# Designing a helical binder for a clostridial CtsR family regulator

The site on this CtsR family transcriptional regulator from Clostridia posed a problem of mixed chemistry. Nonpolar side chains on its strands, helices and loops lay among many acidic residues and a few basic ones. A binder had to cover the greasy surface without stranding charged groups away from water.

Target sequence: MNSLSWEIEQYIKGQMEQAHSDVLEIQRSMLSQLFNCVPSQINYVLSTRFTPAQGYLVESRRGGGGFVRIVCLTFDGDEDLKQVLTETIGEEISQNEAEGLLESLLSQGYLEDRESLILKTMLKDRVIGGDKKSRDTLRANLLKHALSAICQ

The starting design was a helical minibinder of 79 residues: MSPALERLRRAIEALLRAAETAPPEDFSVFLLKLRVAIRKLERSPDGRTPEGQAVLAELRAAQDRVKELKERAVQREAQ

A model of the two together, with the target as the first chain:
Amino acid sequence: MNSLSWEIEQYIKGQMEQAHSDVLEIQRSMLSQLFNCVPSQINYVLSTRFTPAQGYLVESRRGGGGFVRIVCLTFDGDEDLKQVLTETIGEEISQNEAEGLLESLLSQGYLEDRESLILKTMLKDRVIGGDKKSRDTLRANLLKHALSAICQ
Amino acid sequence: MSPALERLRRAIEALLRAAETAPPEDFSVFLLKLRVAIRKLERSPDGRTPEGQAVLAELRAAQDRVKELKERAVQREAQ
Repeated sequence: MNSLSWEIEQYIKGQMEQAHSDVLEIQRSMLSQLFNCVPSQINYVLSTRFTPAQGYLVESRRGGGGFVRIVCLTFDGDEDLKQVLTETIGEEISQNEAEGLLESLLSQGYLEDRESLILKTMLKDRVIGGDKKSRDTLRANLLKHALSAICQ
Repeated sequence: MSPALERLRRAIEALLRAAETAPPEDFSVFLLKLRVAIRKLERSPDGRTPEGQAVLAELRAAQDRVKELKERAVQREAQ
């Protein structure tokens, strides 16, 4: 059984997919009317299911019927993901940055739940130990090798 | 300018606005998205046009800005 939030989320994602567009502009009132829900439910969906970690940026526009702009920043599945990840991680990565990256990869289907959980756990500051520079350097190296193995 | 390039420029602007108030976990996500966009445009015929080259410059400037914001966040924690 799918929730109303899930239905709203799927509708928005489907509209972006059909248009082959990185940007969707839509009125909150039109969504409220289509799903017969209050505007606060639309705001809830946008704030919880369309986040940067999930590959989205949401902007609200004042006036004009309450337009919302949703920008999709998801990865292309055919791109050289291994190389892009290696370059993005670089020589040092903090725990917070690594967790953000892992959540983004999980939400976009490049990682399974178990893989994300294992990596988040193993890469915590308290697990790696040492001073900040040493931790961030080791974390970057471990993360690059793990993702290279998973994202073949 | 093609519609695709205009939309990309608007996405860059939205990303930069979000980065100004971003929590630490978002910086690597923003940098990843920018790098993907750069690689896609570099491989596209649009990337060879003067308009595409201008957007590539904007993407690279956005990378520099996000890296700067990340460095500022690190310095504030060190203080």

Nothing was measured in a lab, and every structure and outcome here was computed. Each design was made from the best one so far, called the template, and compared with it. All mutations were in the binder.

## The contact faces of helices 1 and 2

The first design had glutamate in place of Arg7 and of Asp26, and arginine in place of Leu32 and of Lys70. Arg7 had no steady contact, Asp26 rested on the target's Pro52, and Lys70 formed a salt bridge with the target's Glu97. Leu32 sat among the target's Phe75, Leu85, Thr88 and Leu101. This variant's predicted affinity sank below the template's, and the model could not place it reliably. Burying a charge at position 32 was a plausible cause, although the mutations were not separated.

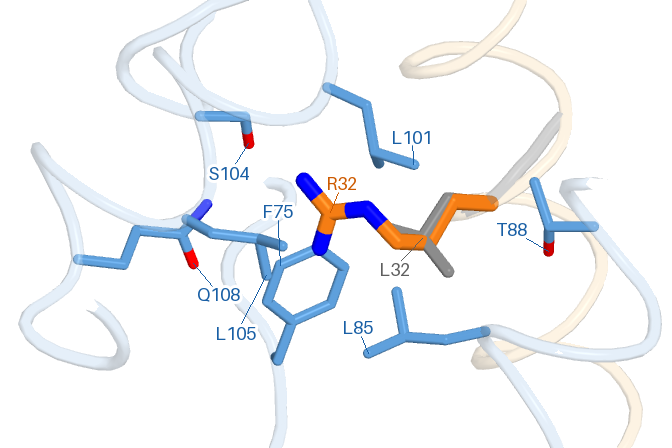
Arginine in place of Leu32, overlaid on the template's pose near the target's Phe75, Leu85, Thr88 and Leu101, with the old side chain gray, the new one orange and target residues blue. These views use one predicted model apiece and draw its polar contacts as dashes; the discussion ignores those that don't recur across predictions.

The next design carried only glutamate in place of Arg7, the helix 1 residue without a regular partner. It behaved as a compromised binder in the prediction, with no dependable pose. The new negative charge may have been unwelcome near the target's Asp22, but no lost contact explained the result.

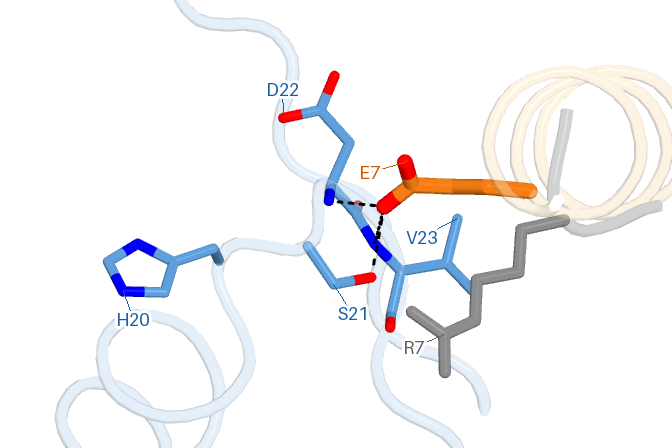
Glutamate in place of Arg7, beside the target's Ser21, Asp22 and Val23.

Farther along helix 1, glutamate was put in place of Arg10, which lay close to the like charge of the target's Arg69. Judged against the template, this conferred diminished computed binding and left the pose uncertain. Relieving one apparent repulsion was not enough, perhaps because the wider target surface was acidic.

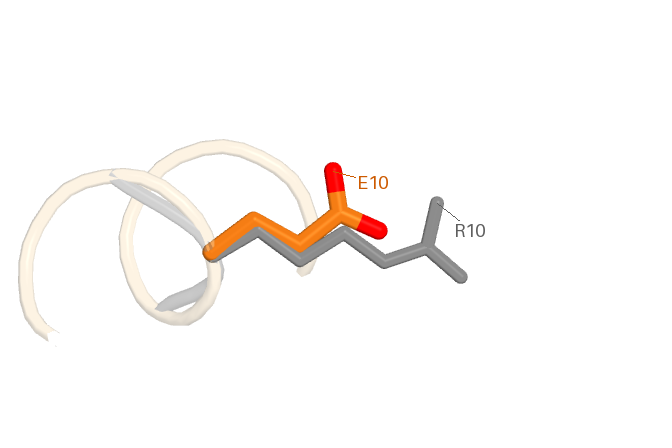
Glutamate in place of Arg10, overlaid on the template's pose, with no target residue close enough to draw.

Another design combined glutamate in place of Arg7, isoleucine in place of Ala14, tyrosine in place of Glu25 and methionine in place of Val36. Arg7 lacked a steady partner, and Ala14 only grazed the target's Leu57, Glu59 and Val71. The binder's Glu25 lay against the target's Asn96, and Val36 against its Phe75. When these mutations were introduced, the modelled complex was tighter, and this design became the template.

Ile14 now packed on the target's strand residues Leu57, Glu59, Arg69 and Val71. Tyr25 covered the target's Glu99 and Gly100, and Met36 kept the contact with Phe75. Glu7 hydrogen-bonded to the target's Ser21 and the backbone of Asp22, despite their like charges at the latter. Elsewhere, Arg10 gained a salt bridge to the target's Glu25, and Glu77 gained one to its Lys132. Fuller nonpolar packing probably helped, but no mutation could be credited individually. Glu7 had been unfavorable alone, so it was either helped or outweighed by its companions.

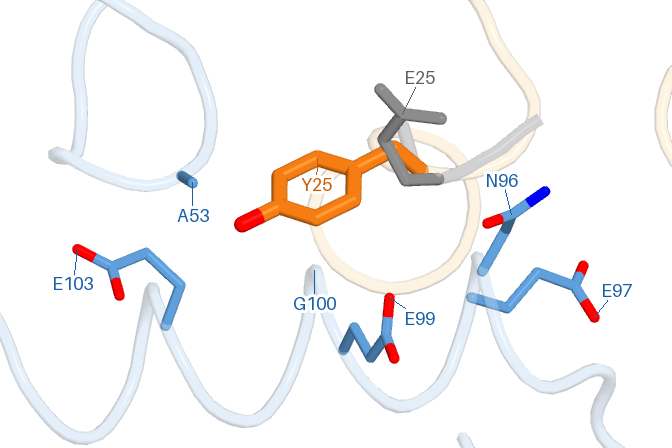
Tyrosine in place of the binder's Glu25, near the target's Asn96, Glu99 and Gly100.

## Around the target's Phe75 and Leu85

The following design had leucine in place of Arg10, arginine in place of Asp26, histidine in place of Phe27 and isoleucine in place of Leu32. On the target, Arg10 had paired with Glu25, Asp26 had rested on Pro52, and Phe27 had brushed Glu97. Leu32 had filled the space between Phe75, Val84, Leu85 and Thr88. The variant's predicted affinity fell far below the template's, and no trustworthy pose emerged. The lost salt bridge might have contributed, as might isoleucine, which branches closer to the backbone than leucine and fills a pocket differently.

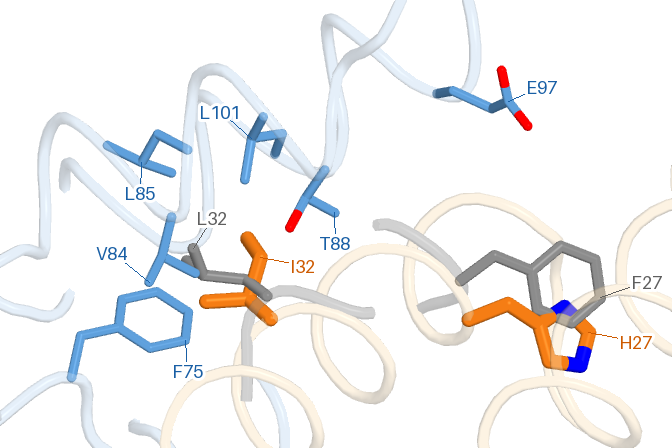
Isoleucine in place of Leu32 and histidine in place of Phe27, with the target's Phe75, Val84, Leu85, Thr88 and Glu97.

Next came alanine in place of Glu7, isoleucine in place of Leu15, valine in place of Phe27 and aspartate in place of Leu32. Glu7 had hydrogen-bonded to the target's loop at Ser21 and Asp22, and Leu15 had touched the target's Leu57. Phe27 was peripheral, while Leu32 occupied the nonpolar patch. The design behaved as a severely compromised binder in the model, which could not settle on a placement. Aspartate was the likeliest culprit, since a carboxylate gives up much favorable hydration to sit among hydrocarbons, but it was not tested alone.

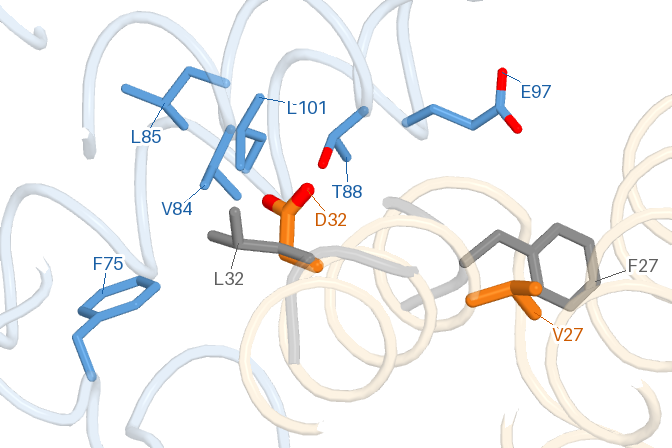
Aspartate in place of Leu32 and valine in place of Phe27, overlaid on the template's pose near the target's Phe75, Leu85, Thr88 and Glu97.

## The acidic rim and the strand surface

On helix 2, asparagine was put in place of Arg43, which in this template only skimmed the target's Asp78. Judged against the template, it conferred essentially no change in predicted binding and was not kept. Asn43 had no steady partner. Elsewhere, Leu32 regained contact with the target's Leu101, and Arg10 lost its salt bridge. Position 43 seemed to contribute little from the edge of the interface.

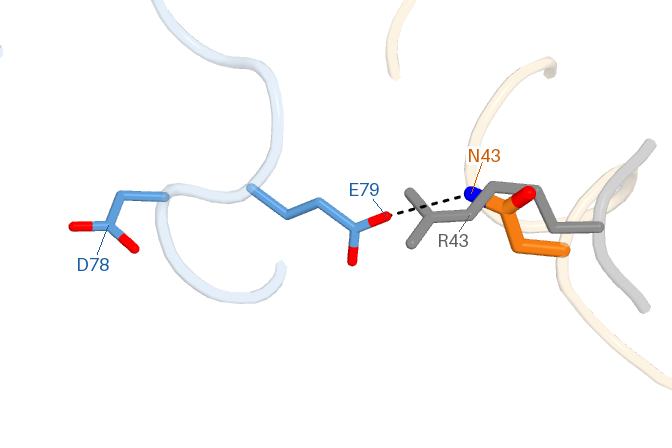
Asparagine in place of Arg43, near the target's Asp78 and Glu79.

One design had phenylalanine in place of Ile14, the residue lying on the target's Leu57, Glu59, Arg69 and Val71. When it was introduced, the computed complex was much weaker and had no well-defined arrangement. A rigid ring probably needed more room than was available between the helix and the strands.

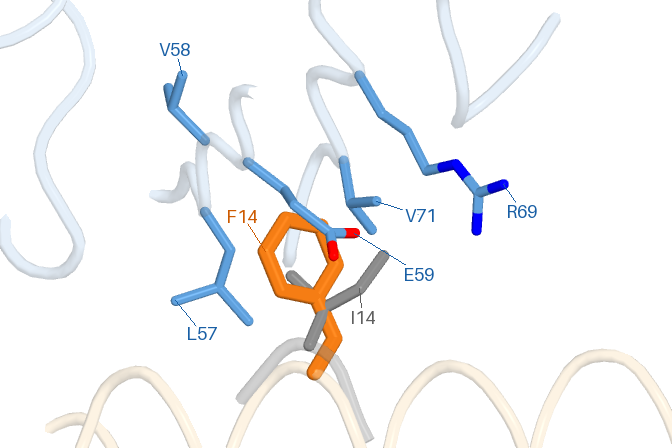
Phenylalanine in place of Ile14, facing the target's Leu57, Glu59, Arg69 and Val71.

Tyrosine was then tried in place of Ser28, a small helix 2 residue set against the target's Glu97. This variant's expected affinity dropped far below the template's, and its pose was unreliable. The helix apparently passed too close to the target here to admit an aromatic ring.

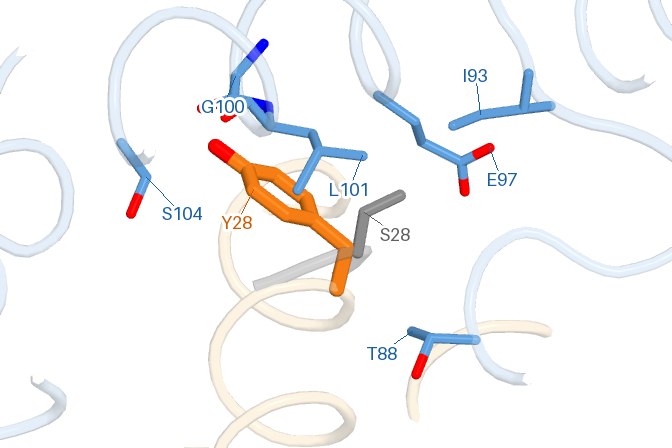
Tyrosine in place of Ser28, among the target's Thr88, Ile93, Glu97, Gly100 and Leu101.

On helix 3, alanine was put in place of Lys70. The lysine had packed on the target's Glu97, formed a salt bridge with it and donated a hydrogen bond to the backbone of the target's Glu92. The variant was predicted to behave as a badly compromised binder, with no convincing pose. Alanine had neither the reach nor the charge for those interactions, which suggested that the lysine anchored this helix.

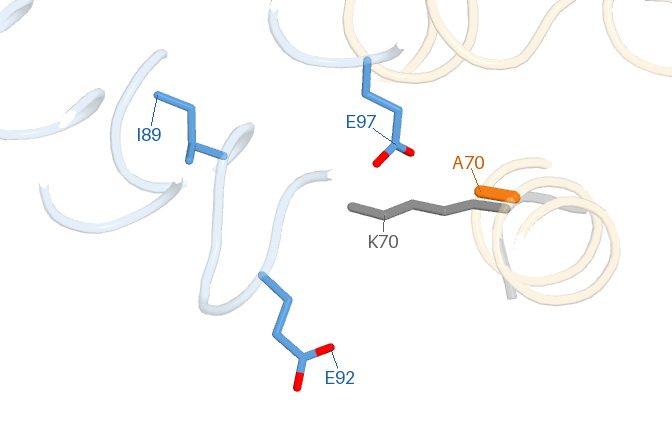
Alanine in place of Lys70, overlaid on the template's pose near the target's Glu92 and Glu97.

A turn later, isoleucine was put in place of Val74, which made slight contact with the target's Lys132. Judged against the template, this left modelled binding about the same, and valine was retained. Ile74 only brushed the target's Glu97 and Lys132, so the extra carbon probably buried little surface. A new salt bridge from Lys33 to the target's Asp22 brought no evident benefit.

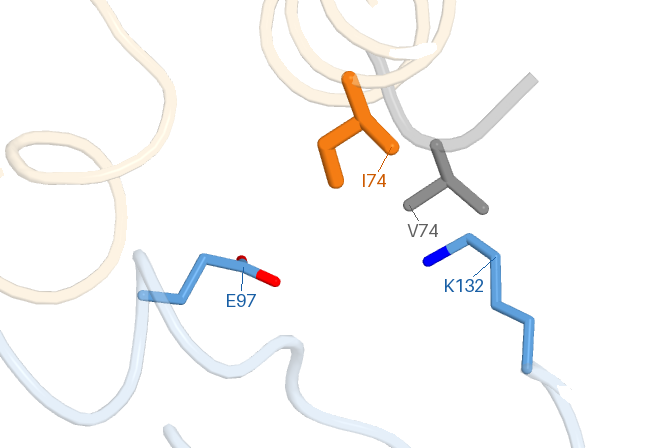
Isoleucine in place of Val74, near the target's Glu97 and Lys132.

Back on helix 1, tryptophan was put in place of Ile14, over the target's strand surface around Leu57 and Val71. With this mutation, the predicted complex was far weaker and could not be positioned with confidence. Together with the phenylalanine result, this suggested a space suited to a medium aliphatic side chain but too shallow for a ring.

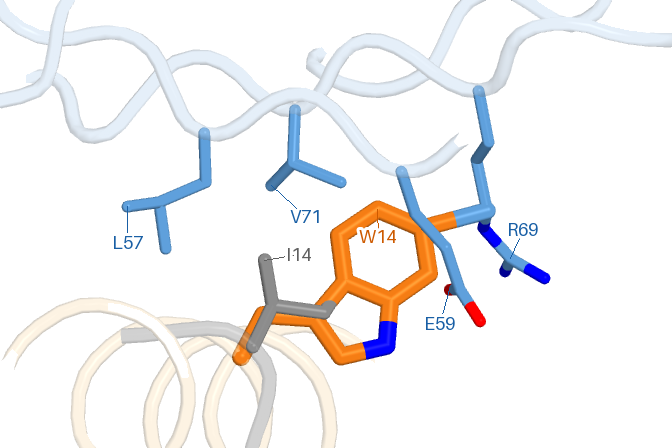
Tryptophan in place of Ile14, facing the target's Leu57, Glu59, Arg69 and Val71.

## Along helix 2

The next design had histidine in place of Arg35, which packed on the target's Val84 and Glu87 and formed a salt bridge with the latter. Its predicted affinity rose far above the template's, and it became the new template. His35 kept both packing partners and hydrogen-bonded to Glu87, while Ser28 shifted from the target's Glu97 to Leu101. A compact ring may have fitted better than a long, flexible arginine, although the contacts alone did not explain so large a gain.

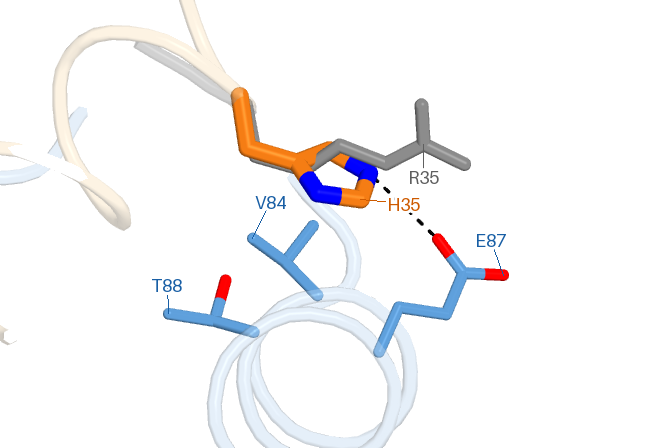
Histidine in place of Arg35, beside the target's Val84, Glu87 and Thr88.

Asparagine was then put in place of Phe27, which hardly touched the target's Glu97. In the model, the variant behaved as a binder equivalent to the template, so it was not carried forward. Asn27 packed on Glu97 and hydrogen-bonded to it, and Arg43 paired with the target's Glu79. Such exposed polar contacts probably did little more than replace bonds to water.

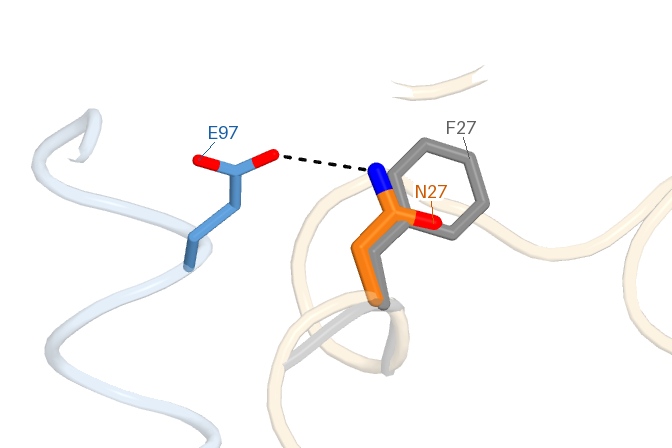
Asparagine in place of Phe27, next to the target's Glu97.

A further design had glutamate in place of Leu15, valine in place of Pro24, lysine in place of Arg39 and valine in place of Glu77. On the target, Leu15 had packed on Leu57, and Pro24 had grazed Asn96 and Glu97. Arg39 had lain on Val84 and paired with Glu87, and Glu77 had paired with Lys132. Judged against the template, the set conferred diminished predicted binding, and the binder took a different pose. Lys39 now touched the target's Cys151, Glu15 barely reached its Gln108, and neither valine had a steady partner. Disturbing packing and salt bridges together may have unseated the original arrangement.

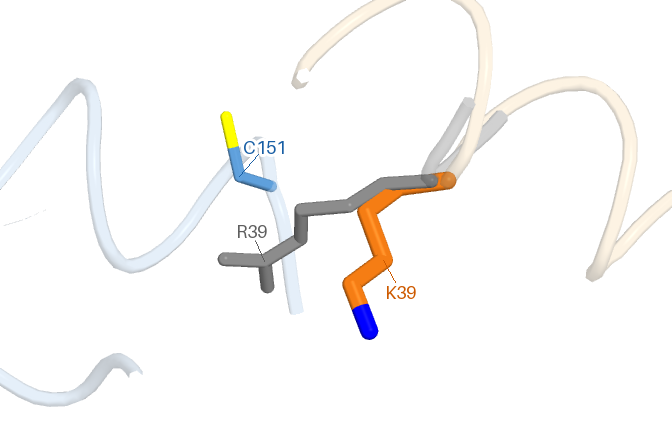
Lysine in place of Arg39, near the target's Cys151, with the template overlaid on the new pose.

Another combined asparagine in place of Asp26, arginine in place of Lys33, histidine in place of Arg39 and glutamate in place of Lys70. Asp26 had touched the target's Pro52, and Lys33 its Leu73 and the backbone of Cys72. Arg39 and Lys70 had formed salt bridges with the target's Glu87 and Glu97, respectively. When these mutations were introduced, the modelled complex was weaker. Asn26 and Arg33 preserved the old contacts, and Arg33 also paired with the target's Asp22. However, His39 lost the salt bridge, Glu70 faced a like charge, and Phe30 came away from the target's Pro52 and Leu73. The charge reversal was a likely contributor, consistent with the alanine result at position 70.

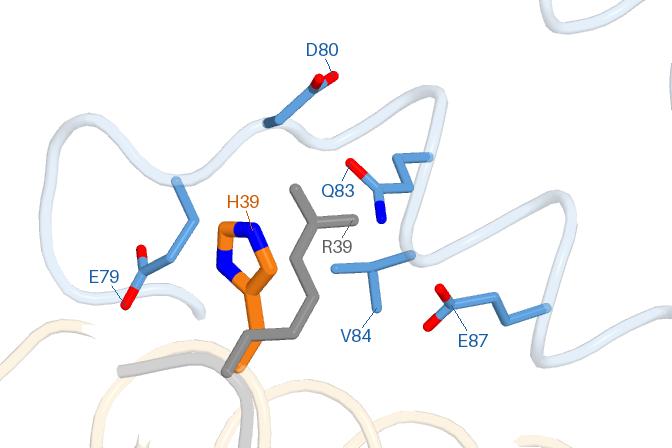
Histidine in place of Arg39, near the target's Asp80, Val84 and Glu87.

At the start of helix 2, alanine was put in place of Pro24, which lightly touched the target's Asn96 and Glu97. This variant's computed affinity climbed far above the template's, and the mutation was kept. Ala24 itself only skimmed the target's Ser94, Asn96 and Glu97. However, Ser28 gained a hydrogen bond to the backbone of Glu97, and Val29 packed on the target's Pro52 and Leu73. Some contacts were lost, including Lys40's salt bridge to the target's Asp76 and Lys70's backbone hydrogen bond. Removing the proline ring may have let the helix settle more snugly.

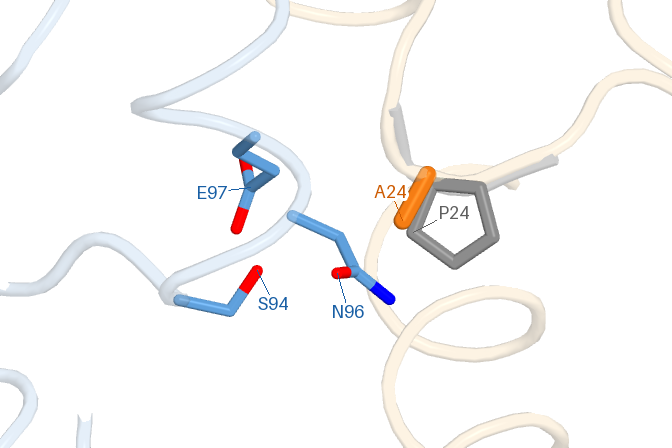
Alanine in place of Pro24, near the target's Ser94, Asn96 and Glu97.

## The whole interface

That last design was the best overall, with a confidently modelled interface and far better predicted binding than the start. It carried Glu7, Ile14, Ala24, Tyr25, His35 and Met36.

Final sequence: MSPALEELRRAIEILLRAAETAPAYDFSVFLLKLHMAIRKLERSPDGRTPEGQAVLAELRAAQDRVKELKERAVQREAQ

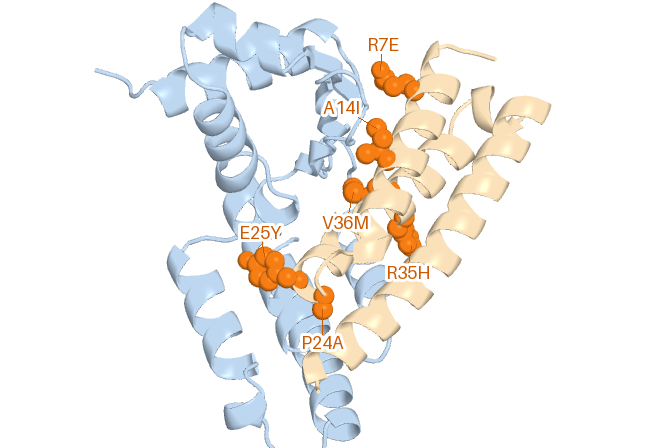
The final complex, with the target pale blue, the binder pale orange and side chains that differ from the start as orange spheres.

The predictions favored closely fitted nonpolar packing. On helix 1, this meant isoleucine at position 14 over the target's Leu57 and Val71, without aromatic bulk. On helix 2, Val29 and Phe30 covered the target's Pro52 and Leu73, while Leu32 and Met36 covered its Phe75 and Val84. Every design that replaced Leu32 fared worse, though always with other mutations present. The clearest single gains came from alanine at position 24 and from histidine at position 35, facing the target's Glu87.

Around that core, the predictions favored a small residue at position 28, arginine at position 10 and lysine at position 70, opposite the target's Glu97. Positions 27, 43 and 74 tolerated the substitutions tried, and extra polar contacts at the rim offered little. The changes to avoid were large rings at positions 14 and 28, removal of the positive charge at 10 or 70, and probably any charge buried at 32.